# Designing a minibinder for a NodB homology domain protein

The target is a NodB homology domain-containing protein from Chlamydiota.

Target sequence: MVLVFLYHKIGKGKYSIPLKILEKQFLSFKKKYNIVIPGEKLKIFKLNICITFDDAYFDFYHLVFPLLKKYKIKAVLSIPTKYILEKSKKTIKERLVSSSFEKINKNAFCSWKEIKKMSDSGYVEIASHSYSHSNLITTNNIEKEILLSKKILEEKIKKNISIFIYPFGKFNKKIHKLTKKNYRYIMRIGNTFNIGWKNLNKITYRISSNDLKMKNFIFYLYRYIINIIRKR

Starting binder: SSLLDLGVRFVRGYARQEGLDLSDPEDKRRALEHVENVLRVFYAEVREHPELVPRLGPPGRQFAREVPDDAALERLLRRVERAFD

The two are predicted to dock like this:
Amino acid sequence: MVLVFLYHKIGKGKYSIPLKILEKQFLSFKKKYNIVIPGEKLKIFKLNICITFDDAYFDFYHLVFPLLKKYKIKAVLSIPTKYILEKSKKTIKERLVSSSFEKINKNAFCSWKEIKKMSDSGYVEIASHSYSHSNLITTNNIEKEILLSKKILEEKIKKNISIFIYPFGKFNKKIHKLTKKNYRYIMRIGNTFNIGWKNLNKITYRISSNDLKMKNFIFYLYRYIINIIRKR
Amino acid sequence: SSLLDLGVRFVRGYARQEGLDLSDPEDKRRALEHVENVLRVFYAEVREHPELVPRLGPPGRQFAREVPDDAALERLLRRVERAFD
């Protein structure tokens, strides 16, 4: 079994985690659990965890990547390819500002230079987070969001991209059929654990780390057990 | 509900969810292995975080109280398995 943990940004705001708290979590994970990326062998009778970060904010390169190297921890980074610059000429302070998909600041994302460096390190597995980070149900061009994003990533990092992560966890049957055809591993928010990497309908569920009420794995395991016991 | 009853319901509930036939030896083995895997991981978390146990519902507090150690967990797992013999 594997729990896939979802992070976004470093800081104190919504969908954020303080860096010192993240470091404590990484130390705990390294000590207690088997840390894996998609396709790696799972240990039986242990909690296997997969660490994922969405949106490719610059704070991942600047603050998280050094911790991954320090503790020899692998993580997945999902990239919304539309917003990625080749490199940035802005200062670290200028790049550690807030960005949102309603008001894009491309300098607040990782650059292709930085993404390539992280991918080459062996500690960061690159995933597609669509092209524009749109709700795929309402997009005009699902092929661009799913296929072009893969092509751009593979061209930029010179590596096969096997992982897709649904923005907002939104998809329908038509969208998922296209995604299944082109990606080996597909993830969404779902607040449960997975049996393995070969899941029903090729969906791997993720647990949000940014919900303060849901940070402890015991509650996810308990809820899973109780839901199964009570289900008719 | 006894802890054994809850364990048996977990196996049956998982088998229904996954479309497993518990009269088939391989499907039974898969269901029992999955339940064992989840329970071993759950009790490892219970021992690591005893302060969180009061925040679980009544079945969760029962799980923690009635399985205080690995020997109790082994006895529970054997009883659950034998319930499907």

Every structure and binding outcome here is computed from a model, not measured.

## R9W and R40V

The binder's Arg9 (helix 1) rests against target Ile229, and Arg40 (helix 2) against target Phe45. What is the expected outcome of R9W with R40V?

Predicted binding diminishes, so the starting binder remains the working design. Both contacts survive and Trp9 adds target Arg232, but binder Glu33 leaves target Ile44. The cause is unclear.

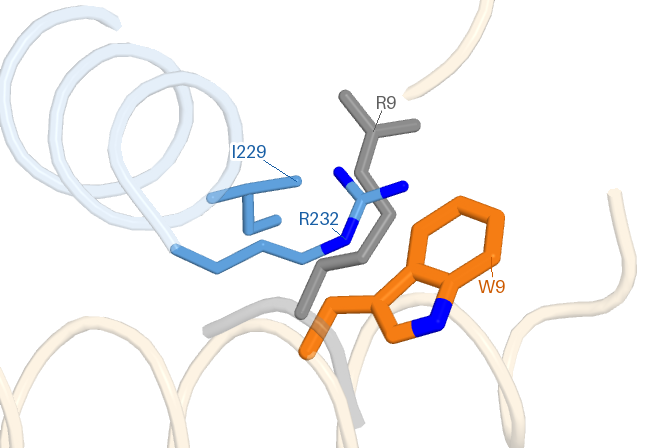
R9W beside target Ile229 and Arg232, with old side chains gray, new ones orange and target residues blue. Dashes in these pictures mark polar contacts in a single prediction; some don't hold up in repeat predictions, and the text doesn't count them.

## E36F and N37K

In binder helix 2, Glu36 and Asn37 touch target Phe45, and Asn37 hydrogen-bonds to its backbone. Does the binder do better with E36F and N37K?

No, it is predicted to bind worse. Neither new residue holds a steady contact, suggesting that this target loop needs a closer fit.

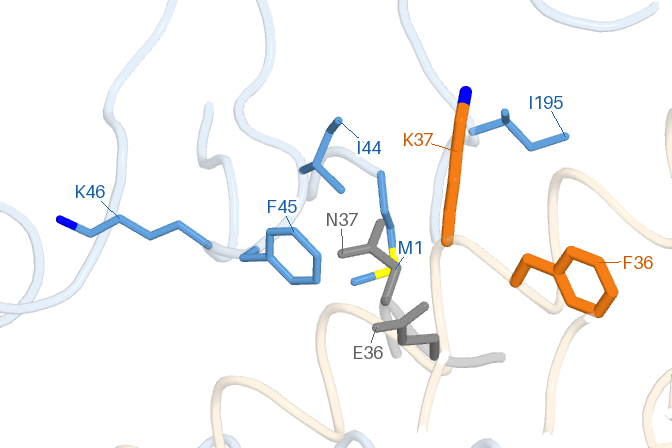
E36F and N37K near target Ile44, Phe45 and Lys46.

## E18D and V46I

Binder Glu18 (helix 1) grazes target Ile195, and Val46 (helix 2) grazes target Ile218. How do E18D and V46I change predicted affinity?

They probably leave it unchanged, and are not kept. Asp18 has no steady partner and Ile46 remains marginal, as might be expected of conservative substitutions at the periphery.

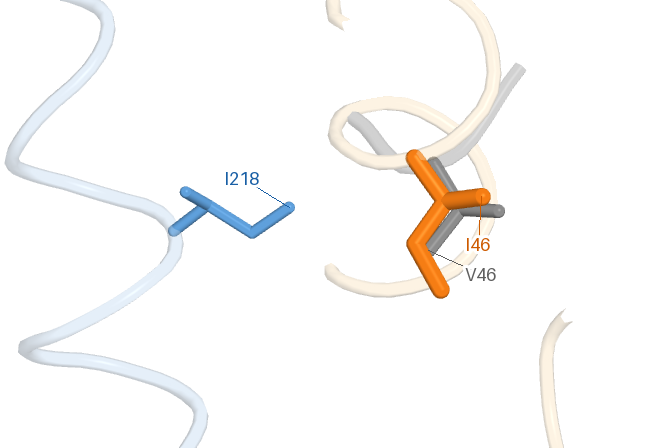
V46I beside target Ile218.

## Q17N and E45L

Binder Gln17 (helix 1) brushes target Ile228 and Lys231. Glu45 (helix 2) hydrogen-bonds to target Tyr33 and touches Ile218. Keep or cut Q17N with E45L?

Cut; predicted binding worsens. Asn17 meets target Ile228 and Leu45 meets Phe217 and Ile218, but leucine cannot make the Tyr33 bond. That may matter, as may binder Glu36 and Asn37 releasing target Phe45.

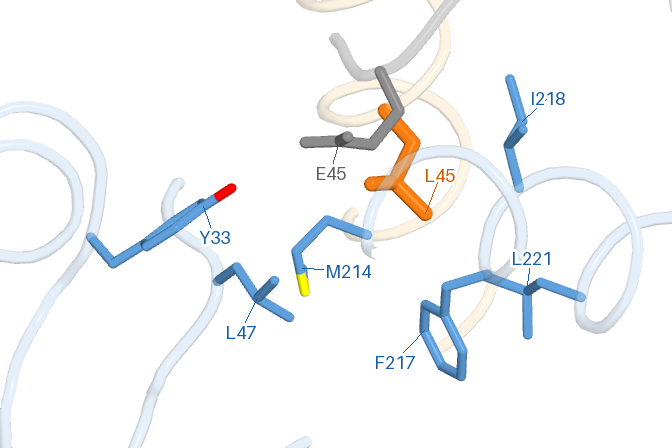
E45L among target Tyr33, Phe217 and Ile218.

## F10E and V41Y

Binder Phe10 (helix 1) lies on target Tyr224, Ile225, Ile228 and Ile229, and Val41 (helix 2) on target Met1, Lys46 and Leu221. Would F10E with V41Y raise or lower predicted binding?

Most likely lower it sharply. The model finds no reliable docking arrangement. A charge against hydrophobic residues or a ring crowding valine's space could be responsible.

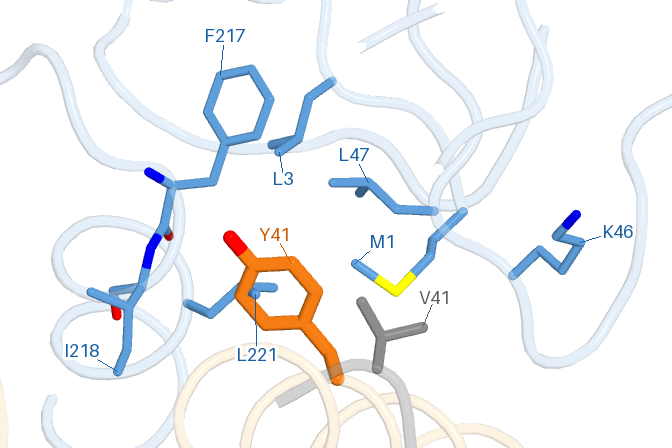
V41Y laid onto the earlier design's pose, near target Met1, Lys46 and Leu221.

## E33K and F63M

Binder Glu33 (helix 2) touches target Ile44, while Phe63 (helix 4) has no steady partner. What should we expect from E33K with F63M?

Predicted binding improves, making this the working design. Lys33 retains Ile44, and Met63 reaches target Ile225, perhaps through its flexibility. The backbone hydrogen bond to target Tyr222 moves from binder Gly57 to Gly60. Either substitution could supply the gain.

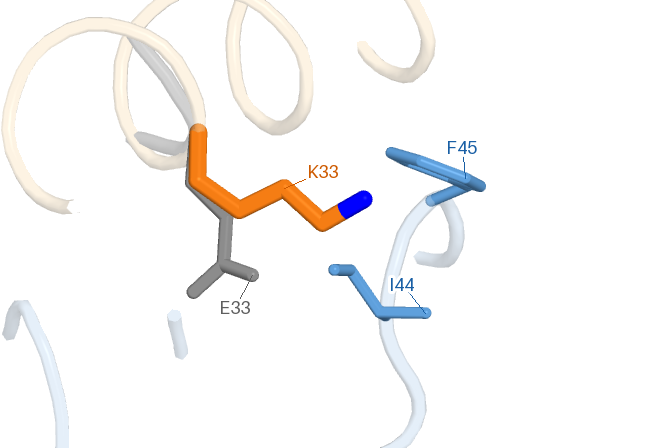
E33K beside target Ile44 and Phe45.

## F10N and E45F

Binder Phe10 covers target Tyr224, Ile225, Ile228 and Ile229, while Glu45 bonds to target Tyr33 and touches Ile218 and Leu221. Is modeled binding better with F10N and E45F?

No, the prediction is worse. Asn10 retains only Ile228 and Ile229. The new binder ring spreads across target Leu47, Met214, Lys215, Phe217 and Ile218, but the Tyr33 bond disappears, as does binder Asn37's backbone bond. Extra packing apparently fails to compensate.

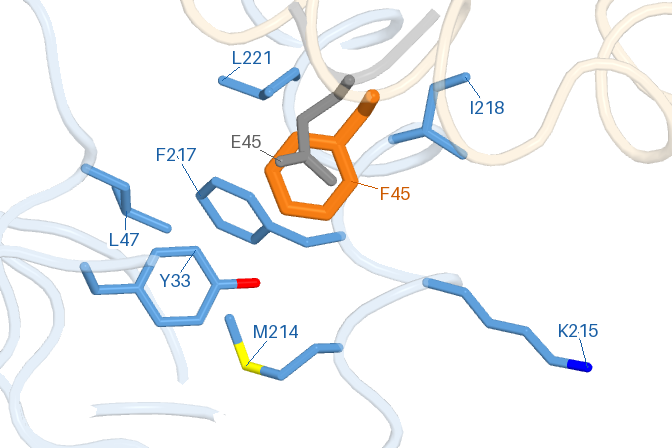
E45F among target Tyr33, Leu47, Phe217 and Ile218.

## R40F and M63Q

Binder Arg40 leans on target Phe45, and Met63 on target Ile225. How do R40F and M63Q affect computed affinity?

They probably lower it. Phe40 preserves its contact, but Gln63 loses Ile225, plausibly because an amide suits that hydrophobic surface poorly. Binder Val41 and Phe42 also lose some packing.

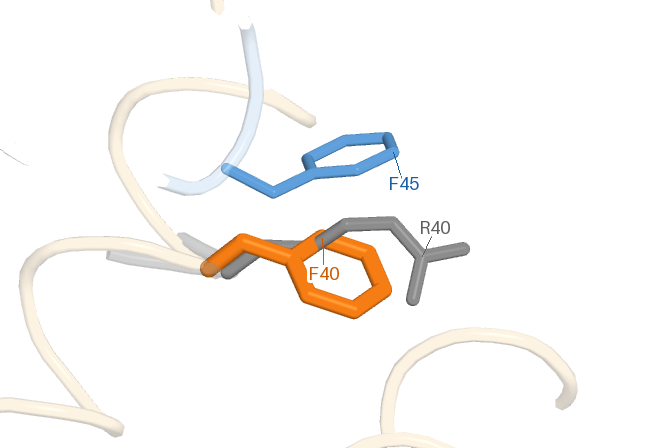
R40F beside target Phe45.

## F10H and L52F

Binder Phe10 sits against target Tyr224, Ile225, Ile228 and Ile229, and Leu52 (helix 3) against target Asn216, Ile218 and Phe219. Keep or cut F10H with L52F?

Keep; predicted binding improves, and this becomes the working design. His10 holds only Ile228 and Ile229, while Phe52 contacts target Lys215, Ile218 and Phe219. A broader ring may suit that patch, though neither substitution is tested alone.

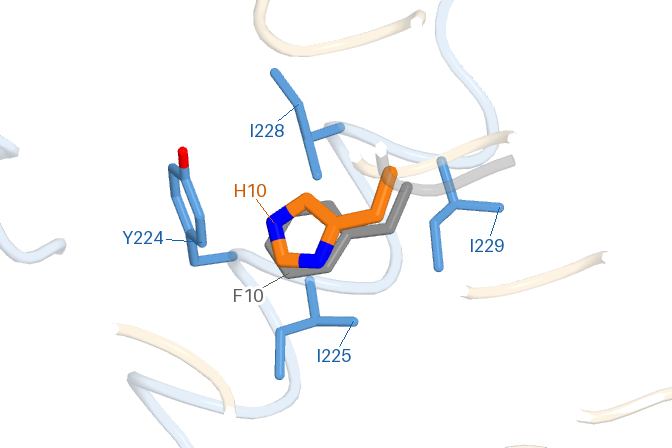
F10H beside target Tyr224, Ile225, Ile228 and Ile229.

## E18S and E45D

Binder Glu18 skims target Ile195 and Leu200, while Glu45 links to target Tyr33, Ile218 and Leu221. Would E18S with E45D raise or lower modeled binding?

Most likely lower it greatly. Ser18 stays peripheral, and Asp45 retains only Ile218. Aspartate keeps the charge but seems too short to reach Tyr33. Binder contacts with target Phe45 also thin out.

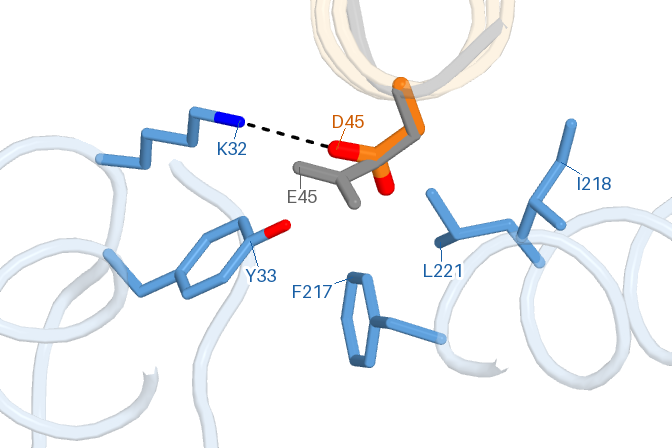
E45D near target Tyr33, Ile218 and Leu221, with the old binder laid onto the new pose.

## R9A and G60D

Binder Arg9 touches target Ile229, and the backbone of Gly60 (helix 4) bonds to target Tyr222. What is the expected outcome of R9A with G60D?

Predicted binding is much weaker. Ala9 keeps its contact, and Asp60 both bonds to and presses against Tyr222. Yet binder Phe52, Arg55 and Leu56 all leave target Phe219, suggesting that a side chain at 60 displaces this region.

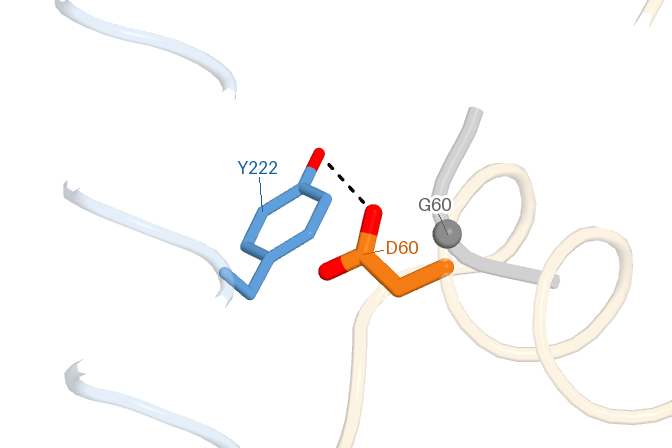
G60D beside target Tyr222.

## V46R and G57I

Binder Val46 contacts target Ile218, and Gly57, in a loop, grazes target Tyr222. Does the binder do better with V46R and G57I?

No, it is predicted to bind worse. Both new residues keep the same partners, but binder Val41 and Glu45 lose target Leu221. Charge beside Ile218 or a stiffer loop might be responsible.

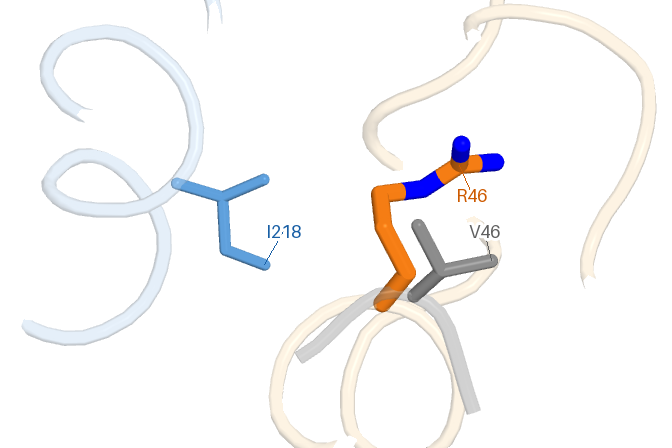
V46R beside target Ile218.

## E36V and V38T

In binder helix 2, Glu36 touches target Phe45, and Val38 nestles against target Met1, Tyr224 and Ile225. How do E36V and V38T change predicted affinity?

They probably lower it substantially. Thr38 keeps those neighbors but brings a hydroxyl into hydrophobic surroundings. Val36 loses Phe45, as do binder Arg40 and Val41, and Asn37's backbone bond breaks. Either change could be costly.

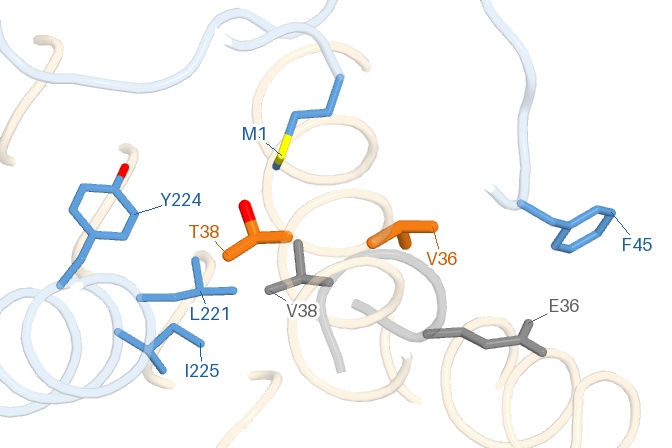
E36V and V38T near target Met1, Phe45, Tyr224 and Ile225.

## F52I and P59W

Binder Phe52 spans target Lys215, Ile218 and Phe219, and Pro59 (helix 4) meets target Ile226. Keep or cut F52I with P59W?

Cut; modeled binding worsens. Trp59 adds target Ile229 and Arg230, but Ile52 retains only Ile218. Losing Phe219 may outweigh the added packing.

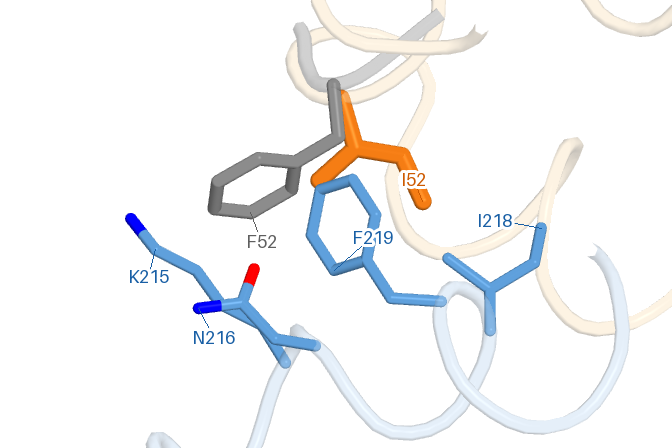
F52I near target Lys215, Ile218 and Phe219.

## N37A and L39W

Binder Asn37 touches target Ile44 and Phe45, bonding to the latter's backbone. Leu39 (helix 2) brushes target Ile225. Would N37A with L39W raise or lower predicted binding?

Lower it, most likely. Ala37 keeps the packing but cannot form the hydrogen bond, a plausible cost, and Trp39 gains no further contact.

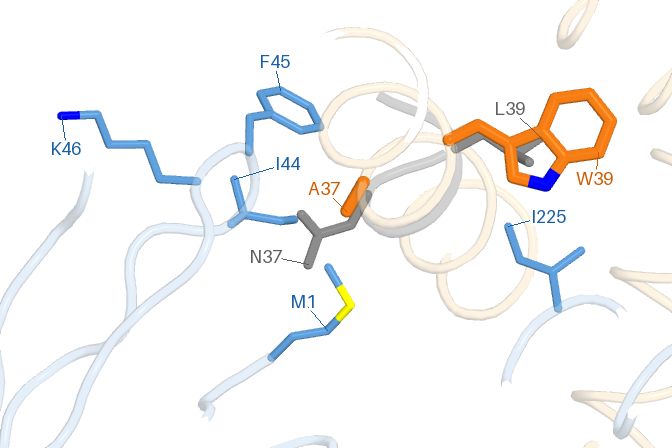
N37A and L39W near target Ile44, Phe45 and Ile225.

## R55L and P59I

Binder Arg55 (helix 3) lies against target Phe219, and Pro59 against target Ile226. What should we expect from R55L with P59I?

Computed binding is greatly diminished. Ile59 keeps its partner, but Leu55 loses Phe219, and binder Asn37's backbone bond disappears. Arginine's reach may matter, or proline may help shape helix 4.

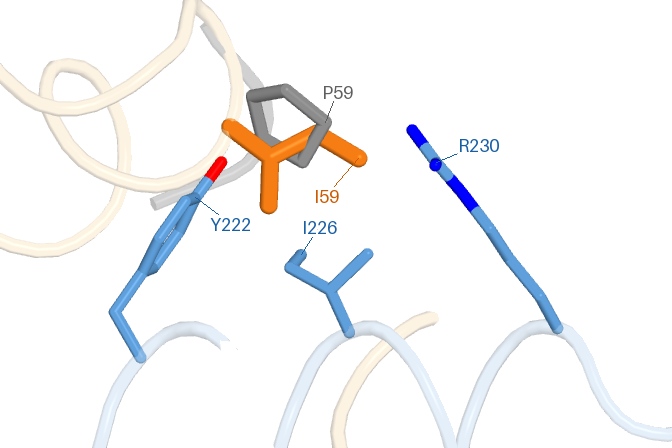
P59I near target Tyr222, Ile226 and Arg230.

## L6M and H49F

Binder Leu6 (helix 1) touches target Ile229, and His49, in a loop, touches target Lys215. Is modeled binding better with L6M and H49F?

No, the prediction is far worse. Met6 retains Ile229, but Phe49 leaves Lys215 and only grazes target Lys32. Binder Glu45 loses its bond to target Tyr33, which may contribute.

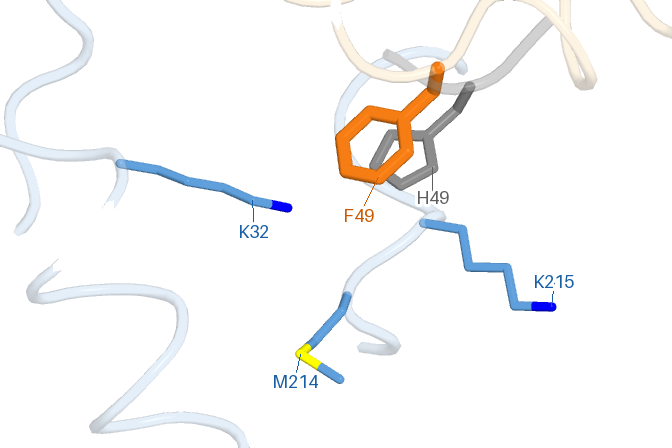
H49F near target Lys32, Met214 and Lys215.

## What the predictions favor

The best design carries F10H, E33K, L52F and F63M, and is predicted to bind better than the starting binder.

Final sequence: SSLLDLGVRHVRGYARQEGLDLSDPEDKRRALKHVENVLRVFYAEVREHPEFVPRLGPPGRQMAREVPDDAALERLLRRVERAFD

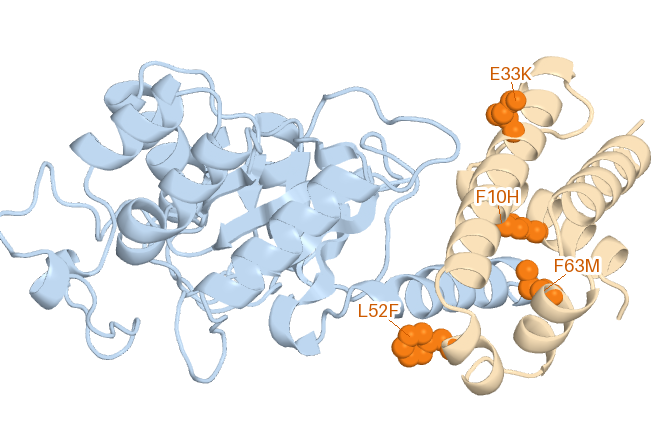
The final complex, with the target pale blue, the binder pale orange and side chains that differ from the start as orange spheres.

Because substitutions come in pairs, preferences at single positions are inferences. The predictions favor hydrophobic packing along the target helix from Ile218 to Ile229, using binder Val38, Val41, Phe42 and Met63. They also favor covering target Phe219 with a ring at binder position 52, supported by Arg55 and Leu56. Position 10 accepts phenylalanine or histidine.

Polar contacts appear to need precise reach: binder Glu45 to target Tyr33, Asn37 to the target Phe45 backbone, and Gly60's backbone to target Tyr222. Binder Glu36 and Arg40 help enclose target Phe45, while His49 meets target Lys215.

The models argue against replacing these hydrogen-bonding residues, putting polar groups at binder positions 38 or 63, crowding 41 or 60, and removing Pro59. Added contacts seem to offer little when the binder loosens its hold on target Tyr33, Phe45 or Phe219.